Editing an antibody Fv against PurS

The target is bacterial phosphoribosylformylglycinamidine synthase subunit PurS: MPQVVVDVVLKPEISDPQGQAVLGALGRLGHTQVTGVRQGKHFVLDVEGSLSRADLEQIAETLLANPVIEDVELHLPTD

The starting Fv, numbered sequentially along each chain, is: VH: EVQLQQSGPVLVKPGASVKISCKASGYTSKSKIVHWVRQSNGKSLEWIGRIFAGTDSTSYKHNFKDKASLTVDKSSSTAYMELHSLTSEDSAVYYCARLRVVYWGQGTTLTVSS VL: QAVVTQESALTTSPGETVTLTCRSSTGAVEYNQTANWVQEKPDHLFTGLIAGDTYRLPGVPARFSGSLIGDKAALTITGAQTEDEAIYFCALTYGTGAVFGGGTKLTVL

A model of the two together, with the target as the first chain:
Amino acid sequence: MPQVVVDVVLKPEISDPQGQAVLGALGRLGHTQVTGVRQGKHFVLDVEGSLSRADLEQIAETLLANPVIEDVELHLPTD
Amino acid sequence: EVQLQQSGPVLVKPGASVKISCKASGYTSKSKIVHWVRQSNGKSLEWIGRIFAGTDSTSYKHNFKDKASLTVDKSSSTAYMELHSLTSEDSAVYYCARLRVVYWGQGTTLTVSS
Amino acid sequence: QAVVTQESALTTSPGETVTLTCRSSTGAVEYNQTANWVQEKPDHLFTGLIAGDTYRLPGVPARFSGSLIGDKAALTITGAQTEDEAIYFCALTYGTGAVFGGGTKLTVL
């Protein structure tokens, strides 16, 4: 069964409060060489039949991401 | 900077159809959802529908399913809304909006008068 | 069918903090449903303020902030100014569409 991966990450200019919280905790644990943390969402879609790239872009923009603050990267099995 | 440029004001008689355009420029060329909204004299906002440019998939509020038809010309980055069978109650300002409806066109005033 | 409810009107004074709220009759019904805030000034000038519940758009003054408080979305103006007198609409967006609240007329006296 083919799998499509959709990675959703904050745009570089957007603050990541959860990443900042992790960074703070890393500092308190003594790992001060880590100077930044950014987290994202990783979706794995099990697909029966076919979805076009346009269909996947629609799914990502409408359901998986907020396009104001996030970027999407699609990873298709047929490349 | 996101910019949405709409076509100019329209005056038509009842029963006519009109087509309103919305051209995106700037960074919004990557976002493919276009929403359409109207504002009547009572100042309420009504969501009409949206189109996803990549698939041409449309969704309409129930009361606009027979009133509006949404299309996109991908080569010009221009969305269109055609309004059918116009009555005086369709007189309003019509807007396109993008990116979670936070970027708005300047509006297109439609006047339907006998 | 979702109904989005906002205060019809609020009055504040320059320098005060005011919070506008936005509630859906159905709550969150889709994944990634967000509240978004727009300001309307004369003549029909719509300016986006907040997207995705909390993200303040570029160019929007820092006194504007978005948050979630319980089952409501909120727009807070910290240190209101006279130019903030406007109508503020909440829009809930989701994969298939959007629903607007009735708008809150904010008066700054």

Every structure and outcome here comes from a model's prediction, and none from an experiment.

1. Is predicted binding preserved, improved or reduced following heavy-chain Ile33→Leu? Result: Greatly improved, and this design becomes the incumbent, the best so far and the base for further edits. Ile33, in CDR-H1, rests against target Glu61 and Thr62. Leu33 keeps the Thr62 contact and hydrogen-bonds to Glu61 through its backbone. Moving the side-chain branch away from the backbone may make room for that bond.

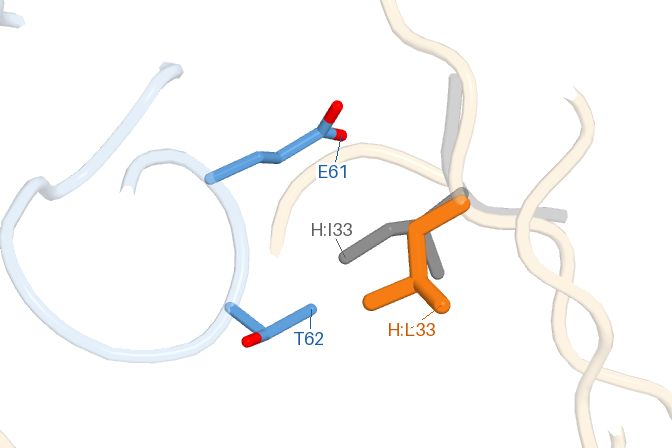
Heavy-chain Ile33→Leu is shown with the old side chain gray, the new one orange, and target Glu61 and Thr62 blue. These views use one predicted model apiece and draw its polar contacts as dashes; the discussion ignores those that don't recur across predictions.

2. Does light-chain Tyr31→Gly improve predicted affinity? Result: No, it drops sharply, and the incumbent stays. Tyr31, in CDR-L1, lies against target Phe43 and Leu63, whereas the glycine variant cannot be placed reliably on the target. The ring probably covers a hydrophobic patch that glycine, with no side chain, cannot reach.

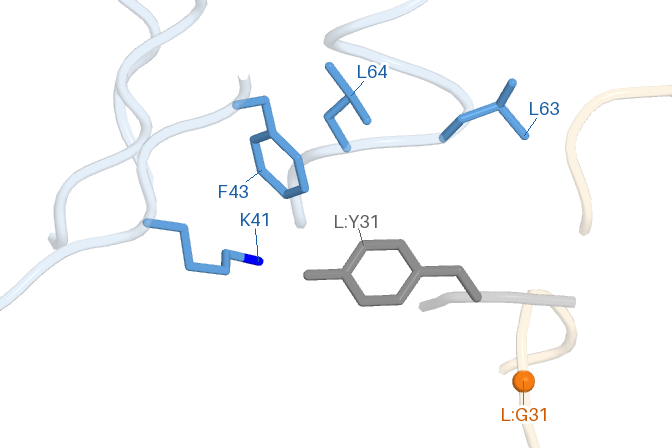
Light-chain Tyr31→Gly is shown with target Lys41, Phe43, Leu63 and Leu64.

3. Heavy-chain Arg100→Trp: good idea or bad idea for predicted binding? Result: Bad idea here; it falls steeply, and the edit is dropped. Arg100, in CDR-H3, hydrogen-bonds to the backbone of target Ala65 and touches Val68. Trp100 instead bonds to the backbone of target Glu61 and meets Thr62 and Pro67. Light-chain Asn32 also loses its bond to target Ala65, and the new contacts apparently fail to repay these losses.

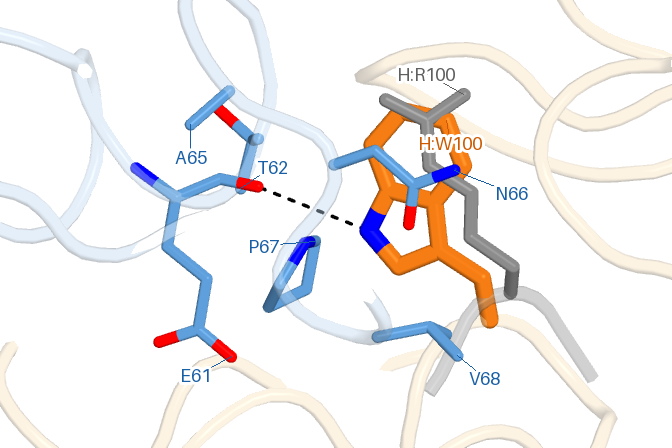
Heavy-chain Arg100→Trp is shown with target Glu61, Thr62 and Ala65 through Val68.

4. Is modelled binding preserved, improved or reduced following heavy-chain Ser31→Arg + Ser57→Ala + Arg100→Ser + light-chain Tyr55→Gln? Result: Greatly reduced, so the incumbent stands. In it, heavy-chain Ser31 and Arg100 hydrogen-bond to target Glu61 and Ala65 respectively, while heavy-chain Ser57 grazes target Gln58. Light-chain Tyr55 covers target Ile14, Val68 and Ile69. The variant has no dependable placement. Losing hydrogen bonds and aromatic cover could explain this, but no single edit can be blamed.

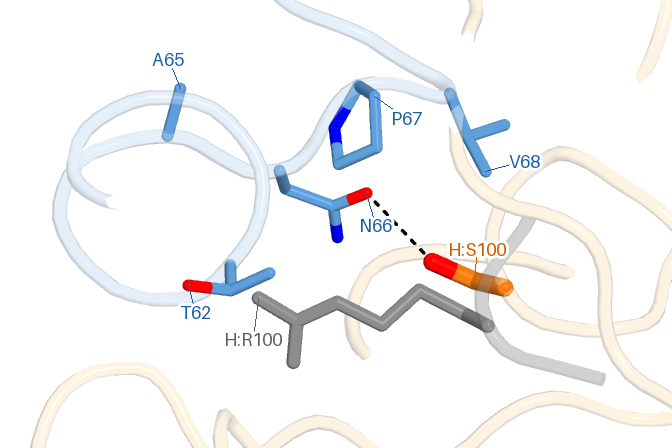
Heavy-chain Arg100→Ser is shown with target Thr62 and Ala65 through Val68.

5. Does heavy-chain Ser57→Asn + Leu99→Phe + Arg100→Trp + light-chain Thr96→Leu improve computed affinity? Result: Yes, it improves, and all four edits join the incumbent. Heavy-chain Asn57 turns a glancing contact with target Gln58 into packing and a hydrogen bond. Heavy-chain Phe99 reaches target Val68 as well as Pro67. Heavy-chain Trp100 trades arginine's bond to the target Ala65 backbone for one to the Glu61 backbone, and lies along Ala65, Asn66 and Pro67. Light-chain Leu96, in CDR-L3, meets target Thr62 and Leu63, where threonine has no lasting contact. Light-chain Asn32 shifts a backbone bond from target Ala65 to Leu64. Since Trp100 alone loses in round 3, its companions seem to accommodate or outweigh it.

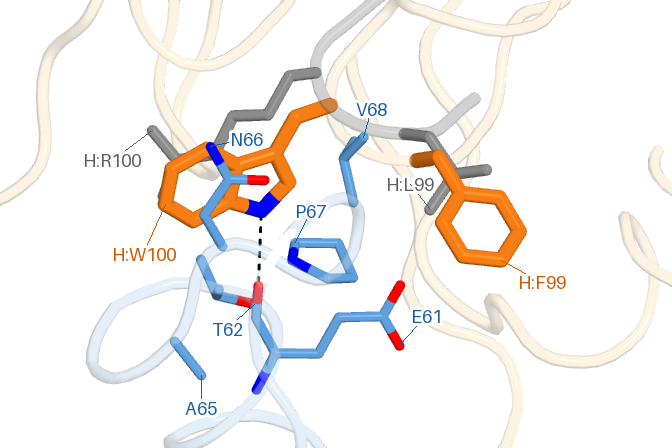
Heavy-chain Arg100→Trp + Leu99→Phe is shown with target Glu61, Thr62 and Ala65 through Val68.

6. Heavy-chain Gly54→Trp: good idea or bad idea for modelled binding? Result: Bad idea; it drops a long way, and the incumbent remains. Gly54, in CDR-H2, only brushes target Ala54, and tryptophan leaves the binding position uncertain. A large, rigid ring may fit poorly beside this polar stretch of target helix.

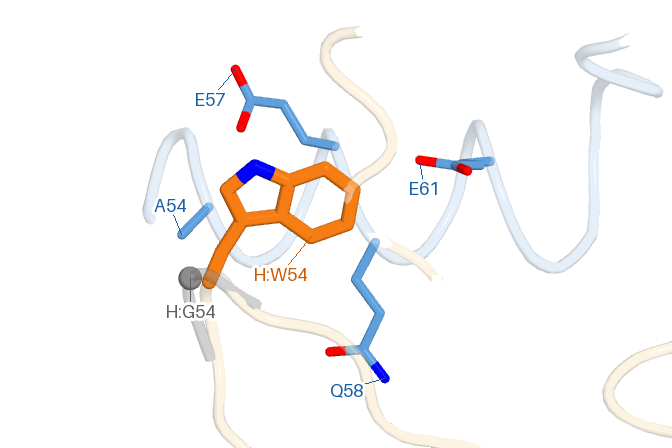
Heavy-chain Gly54→Trp is overlaid on the incumbent's pose beside target Ala54, Glu57, Gln58 and Glu61.

7. Is predicted binding preserved, improved or reduced following heavy-chain Tyr27→Phe + Ser31→Gly + Lys32→Ser + light-chain Tyr31→Val? Result: Greatly reduced, and none is kept. In the incumbent, heavy-chain Tyr27 skims target Lys11 and Pro67, heavy-chain Ser31 bonds to target Glu61, and heavy-chain Lys32 forms a salt bridge with target Glu57. Light-chain Tyr31 bonds to target Lys41 and leans on Phe43. No trustworthy complex emerges for the variant, perhaps because polar and aromatic groups are removed together.

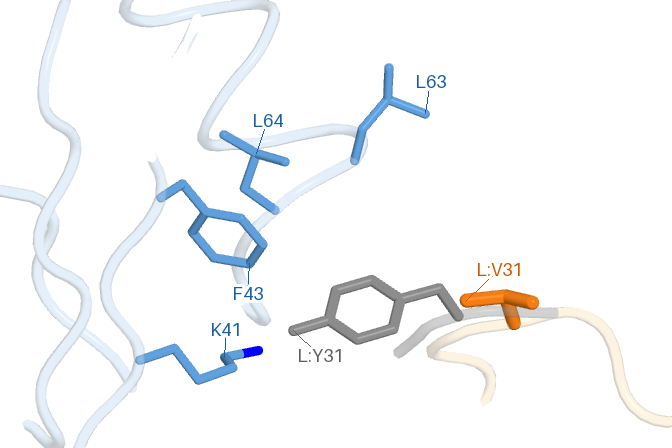
Light-chain Tyr31→Val is shown with target Lys41, Phe43, Leu63 and Leu64.

8. Does heavy-chain Thr55→Ser + Asn57→Ser + Phe99→Glu + light-chain Leu96→Phe improve expected affinity? Result: No, it falls sharply, and the incumbent holds. Heavy-chain Thr55 and Asn57 both hydrogen-bond to target Gln58, heavy-chain Phe99 covers target Pro67 and Val68, and light-chain Leu96 meets target Thr62 and Leu63. The variant's contacts cannot be read with confidence. A charged glutamate facing a nonpolar patch is one plausible cost, though it is not tested alone.

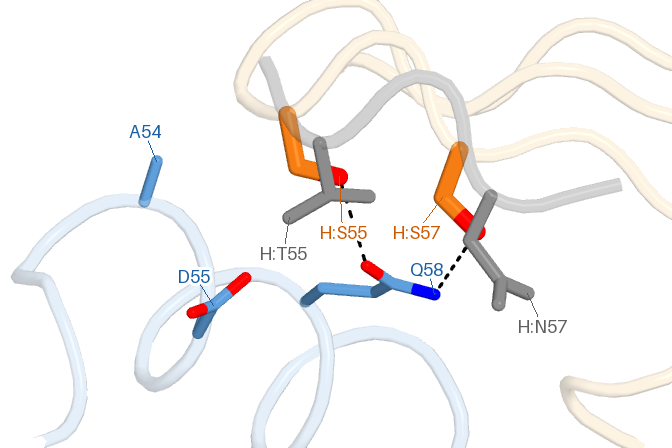
Heavy-chain Thr55→Ser + Asn57→Ser is shown with target Ala54, Asp55 and Gln58.

9. Heavy-chain Lys32→Phe + Trp100→His + light-chain Ala51→Phe + Gly52→Ser: good idea or bad idea for computed binding? Result: Bad idea; it drops heavily, leaving the incumbent unchanged. The heavy-chain edits remove the charge paired with target Glu57 and shrink the ring lying along target Ala65 to Pro67. The light-chain edits enlarge a framework alanine touching target Val68 and a glycine grazing target Asn66. Lost contacts or crowding could be responsible, but there is no reliable structure to tell which.

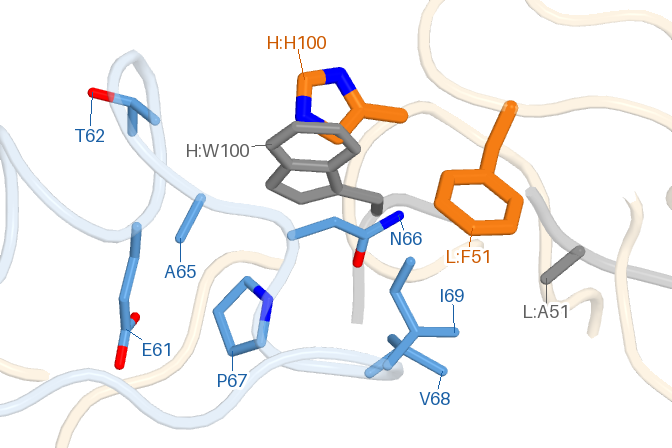
Heavy-chain Trp100→His + light-chain Ala51→Phe is shown with target Glu61, Thr62 and Ala65 through Ile69.

10. Is expected binding preserved, improved or reduced following heavy-chain Gly54→Arg + light-chain Ala35→Phe + Gly52→Ser? Result: Improved, and all three enter the incumbent. Heavy-chain Arg54 rests on target Ala54, which glycine only brushes, and forms a salt bridge with target Glu57, while heavy-chain Lys32 loses its own. Flexibility and positive charge may explain why arginine fits where tryptophan does not. Light-chain Ser52, in CDR-L2, meets target Ile69 in place of glycine's faint contact with Asn66. Light-chain position 35 has no lasting target contact before or after, so contacts explain no role for it. The gain belongs to the set.

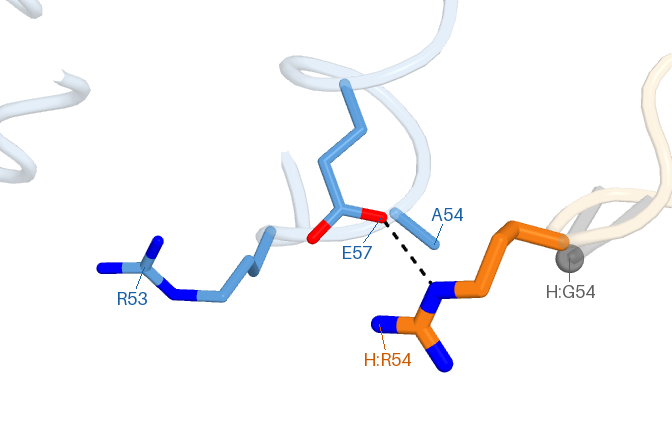
Heavy-chain Gly54→Arg is shown with target Arg53, Ala54 and Glu57.

11. Does heavy-chain Leu33→Asp + Arg54→Asn + Phe99→Asn improve predicted affinity? Result: No, it drops steeply, and the incumbent stays. Asp33 puts a negative charge near target Glu61, where leucine offers packing and a backbone bond. Asn54 makes only a hydrogen bond to target Glu57, and Asn99 keeps target Val68 but loses Pro67. Other hydrogen bonds to target Glu61, Lys41 and Leu64 also vanish. Repulsion, the lost salt bridge and thinner packing may all contribute.

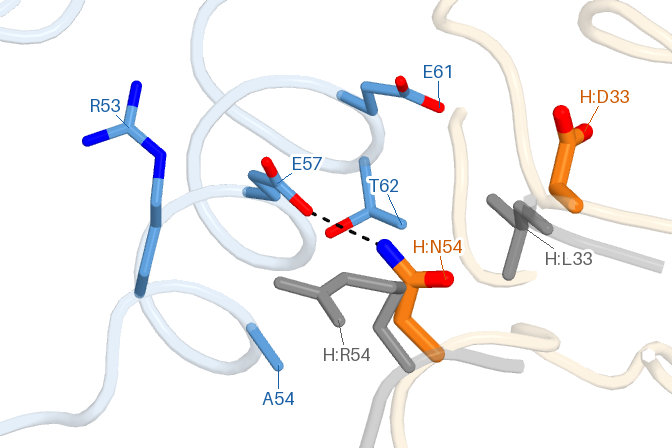
Heavy-chain Arg54→Asn + Leu33→Asp is shown with target Ala54, Glu57, Glu61 and Thr62.

12. Heavy-chain Asn57→Ser + light-chain Tyr31→Gly + Leu96→Phe: good idea or bad idea for predicted binding? Result: Bad idea; it drops, and the edits are set aside. Heavy-chain Ser57 keeps the bond to target Gln58 without the packing, and light-chain Phe96 still meets target Thr62 and Leu63. Light-chain Gly31 gives up target Lys41 and Phe43, a likely cost given round 2. Heavy-chain Leu33 also loses target Thr62, and light-chain Asn32 its bond to target Leu64.

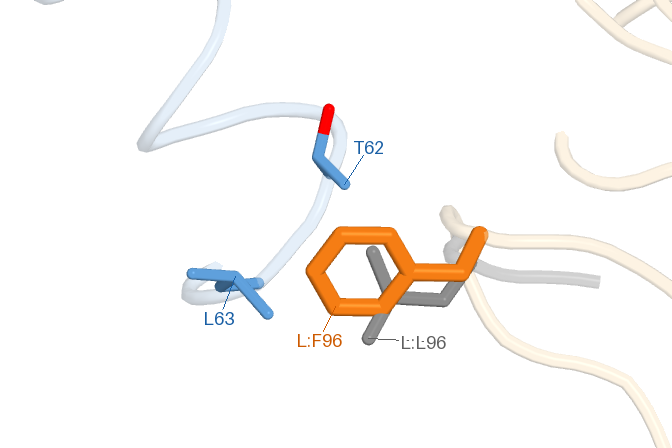
Light-chain Leu96→Phe is shown with target Thr62 and Leu63.

13. Is computed binding preserved, improved or reduced following heavy-chain Phe52→Leu + Asn57→Ser + Trp100→Gly + light-chain Leu96→Phe? Result: Greatly reduced, so the incumbent stands. Heavy-chain Phe52 spans target Glu57, Gln58 and Glu61, and heavy-chain Trp100 links target Glu61 to the following loop. The other edits alter partners of target Gln58, Thr62 and Leu63. The variant finds no convincing fit, possibly because two broad aromatic surfaces go at once.

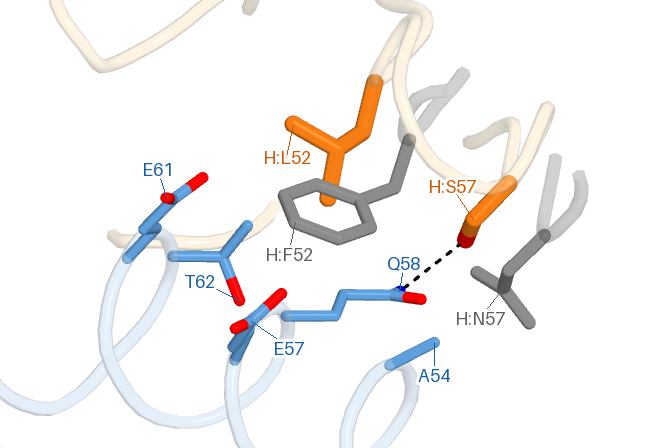
Heavy-chain Phe52→Leu + Asn57→Ser is shown with target Glu57, Gln58 and Glu61.

14. Does heavy-chain Tyr27→Gly + Leu33→Pro + light-chain Tyr31→Arg + Leu57→Ile improve modelled affinity? Result: No, it falls sharply, and the incumbent remains. Heavy-chain Tyr27 and light-chain Leu57 only skim target Lys11 and Val68 respectively. Proline lacks a backbone NH, which may cost heavy-chain position 33 its bond to target Glu61. Light-chain Arg31 would bring positive charge toward target Lys41, tyrosine's hydrogen-bond partner. Both explanations are tentative, since the variant's placement is unresolved.

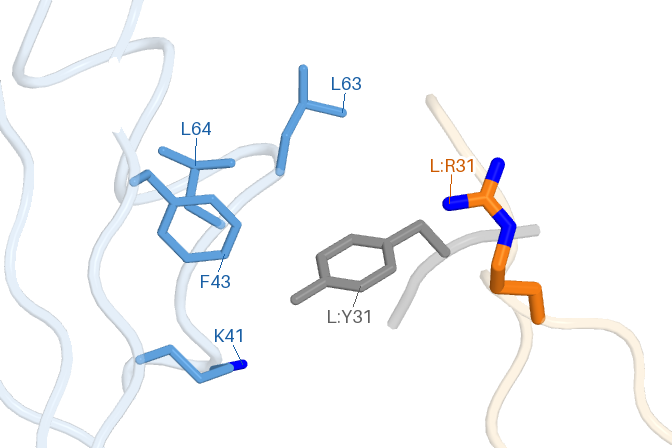
Light-chain Tyr31→Arg is overlaid on the incumbent's pose beside target Lys41, Phe43, Leu63 and Leu64.

15. Heavy-chain Arg54→Gly + Phe99→Leu + Trp100→Arg: good idea or bad idea for expected binding? Result: Bad idea; it declines, and the incumbent holds. With these starting residues restored, Gly54 cannot pair with target Glu57, and Leu99 and heavy-chain Val102 lose target Val68. Arg100 bonds to the target Ala65 backbone instead of Glu61 and touches Asn66 and Val68, while heavy-chain Lys32 regains its salt bridge. These recoveries apparently fall short.

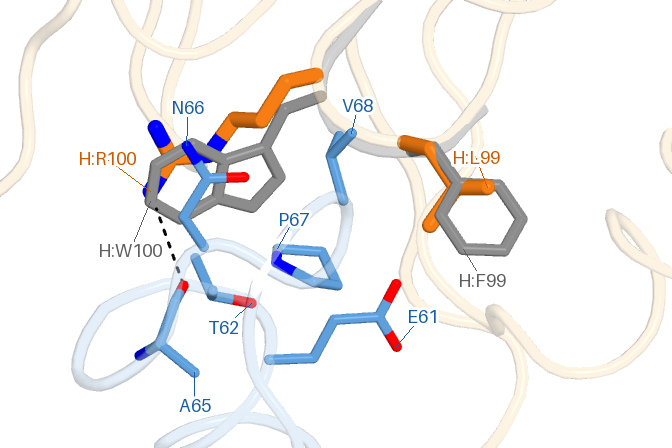
Heavy-chain Trp100→Arg + Phe99→Leu is shown with target Glu61, Thr62 and Ala65 through Val68.

The best design overall comes from round 10. It carries heavy-chain Ile33→Leu + Gly54→Arg + Ser57→Asn + Leu99→Phe + Arg100→Trp and light-chain Ala35→Phe + Gly52→Ser + Thr96→Leu. It is predicted to bind far better than the start, with a confidently modelled interface.

Its sequence is: VH: EVQLQQSGPVLVKPGASVKISCKASGYTSKSKLVHWVRQSNGKSLEWIGRIFARTDNTSYKHNFKDKASLTVDKSSSTAYMELHSLTSEDSAVYYCARFWVVYWGQGTTLTVSS VL: QAVVTQESALTTSPGETVTLTCRSSTGAVEYNQTFNWVQEKPDHLFTGLIASDTYRLPGVPARFSGSLIGDKAALTITGAQTEDEAIYFCALTYGLGAVFGGGTKLTVL

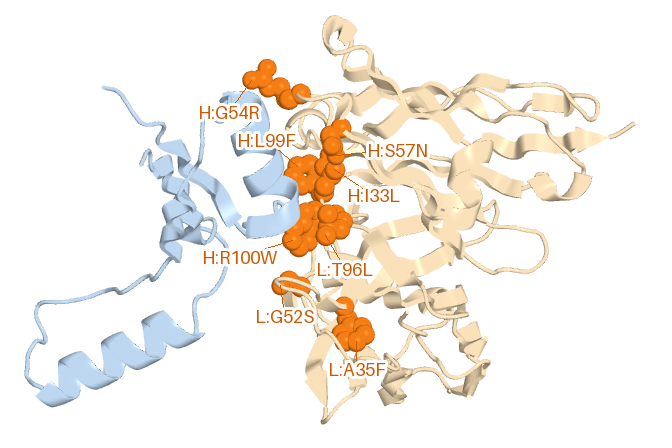
The final complex shows the target in pale blue, the binder in pale orange, and side chains that differ from the start as orange spheres.

Along the target helix, the predictions favor packing combined with polar partners. Heavy-chain Phe52 lies across the helix, and heavy-chain Arg54 pairs with target Glu57. Heavy-chain Thr55 and Asn57 hydrogen-bond to target Gln58, while heavy-chain Ser31 and the backbones of Lys32 and Leu33 bond to target Glu61. Leucine at heavy-chain 33 is the only gain shown by a single edit.

On the largely nonpolar target loop from Ala65 to Ile69, they favor aromatic cover from heavy-chain Phe99 and Trp100 and light-chain Tyr55, with small residues at light-chain 51 and 52. Nearby, they favor light-chain Tyr31 against target Lys41 and Phe43, light-chain Leu96 against target Thr62 and Leu63, and light-chain Asn32 bonding to the target backbone.

The predictions disfavor glycine at light-chain 31, tryptophan at heavy-chain 54, and heavy-chain Trp100 introduced alone. Less directly, combined edits argue against acidic residues at heavy-chain 33 or 99, proline at heavy-chain 33, and shrinking the aromatic side chains at the interface.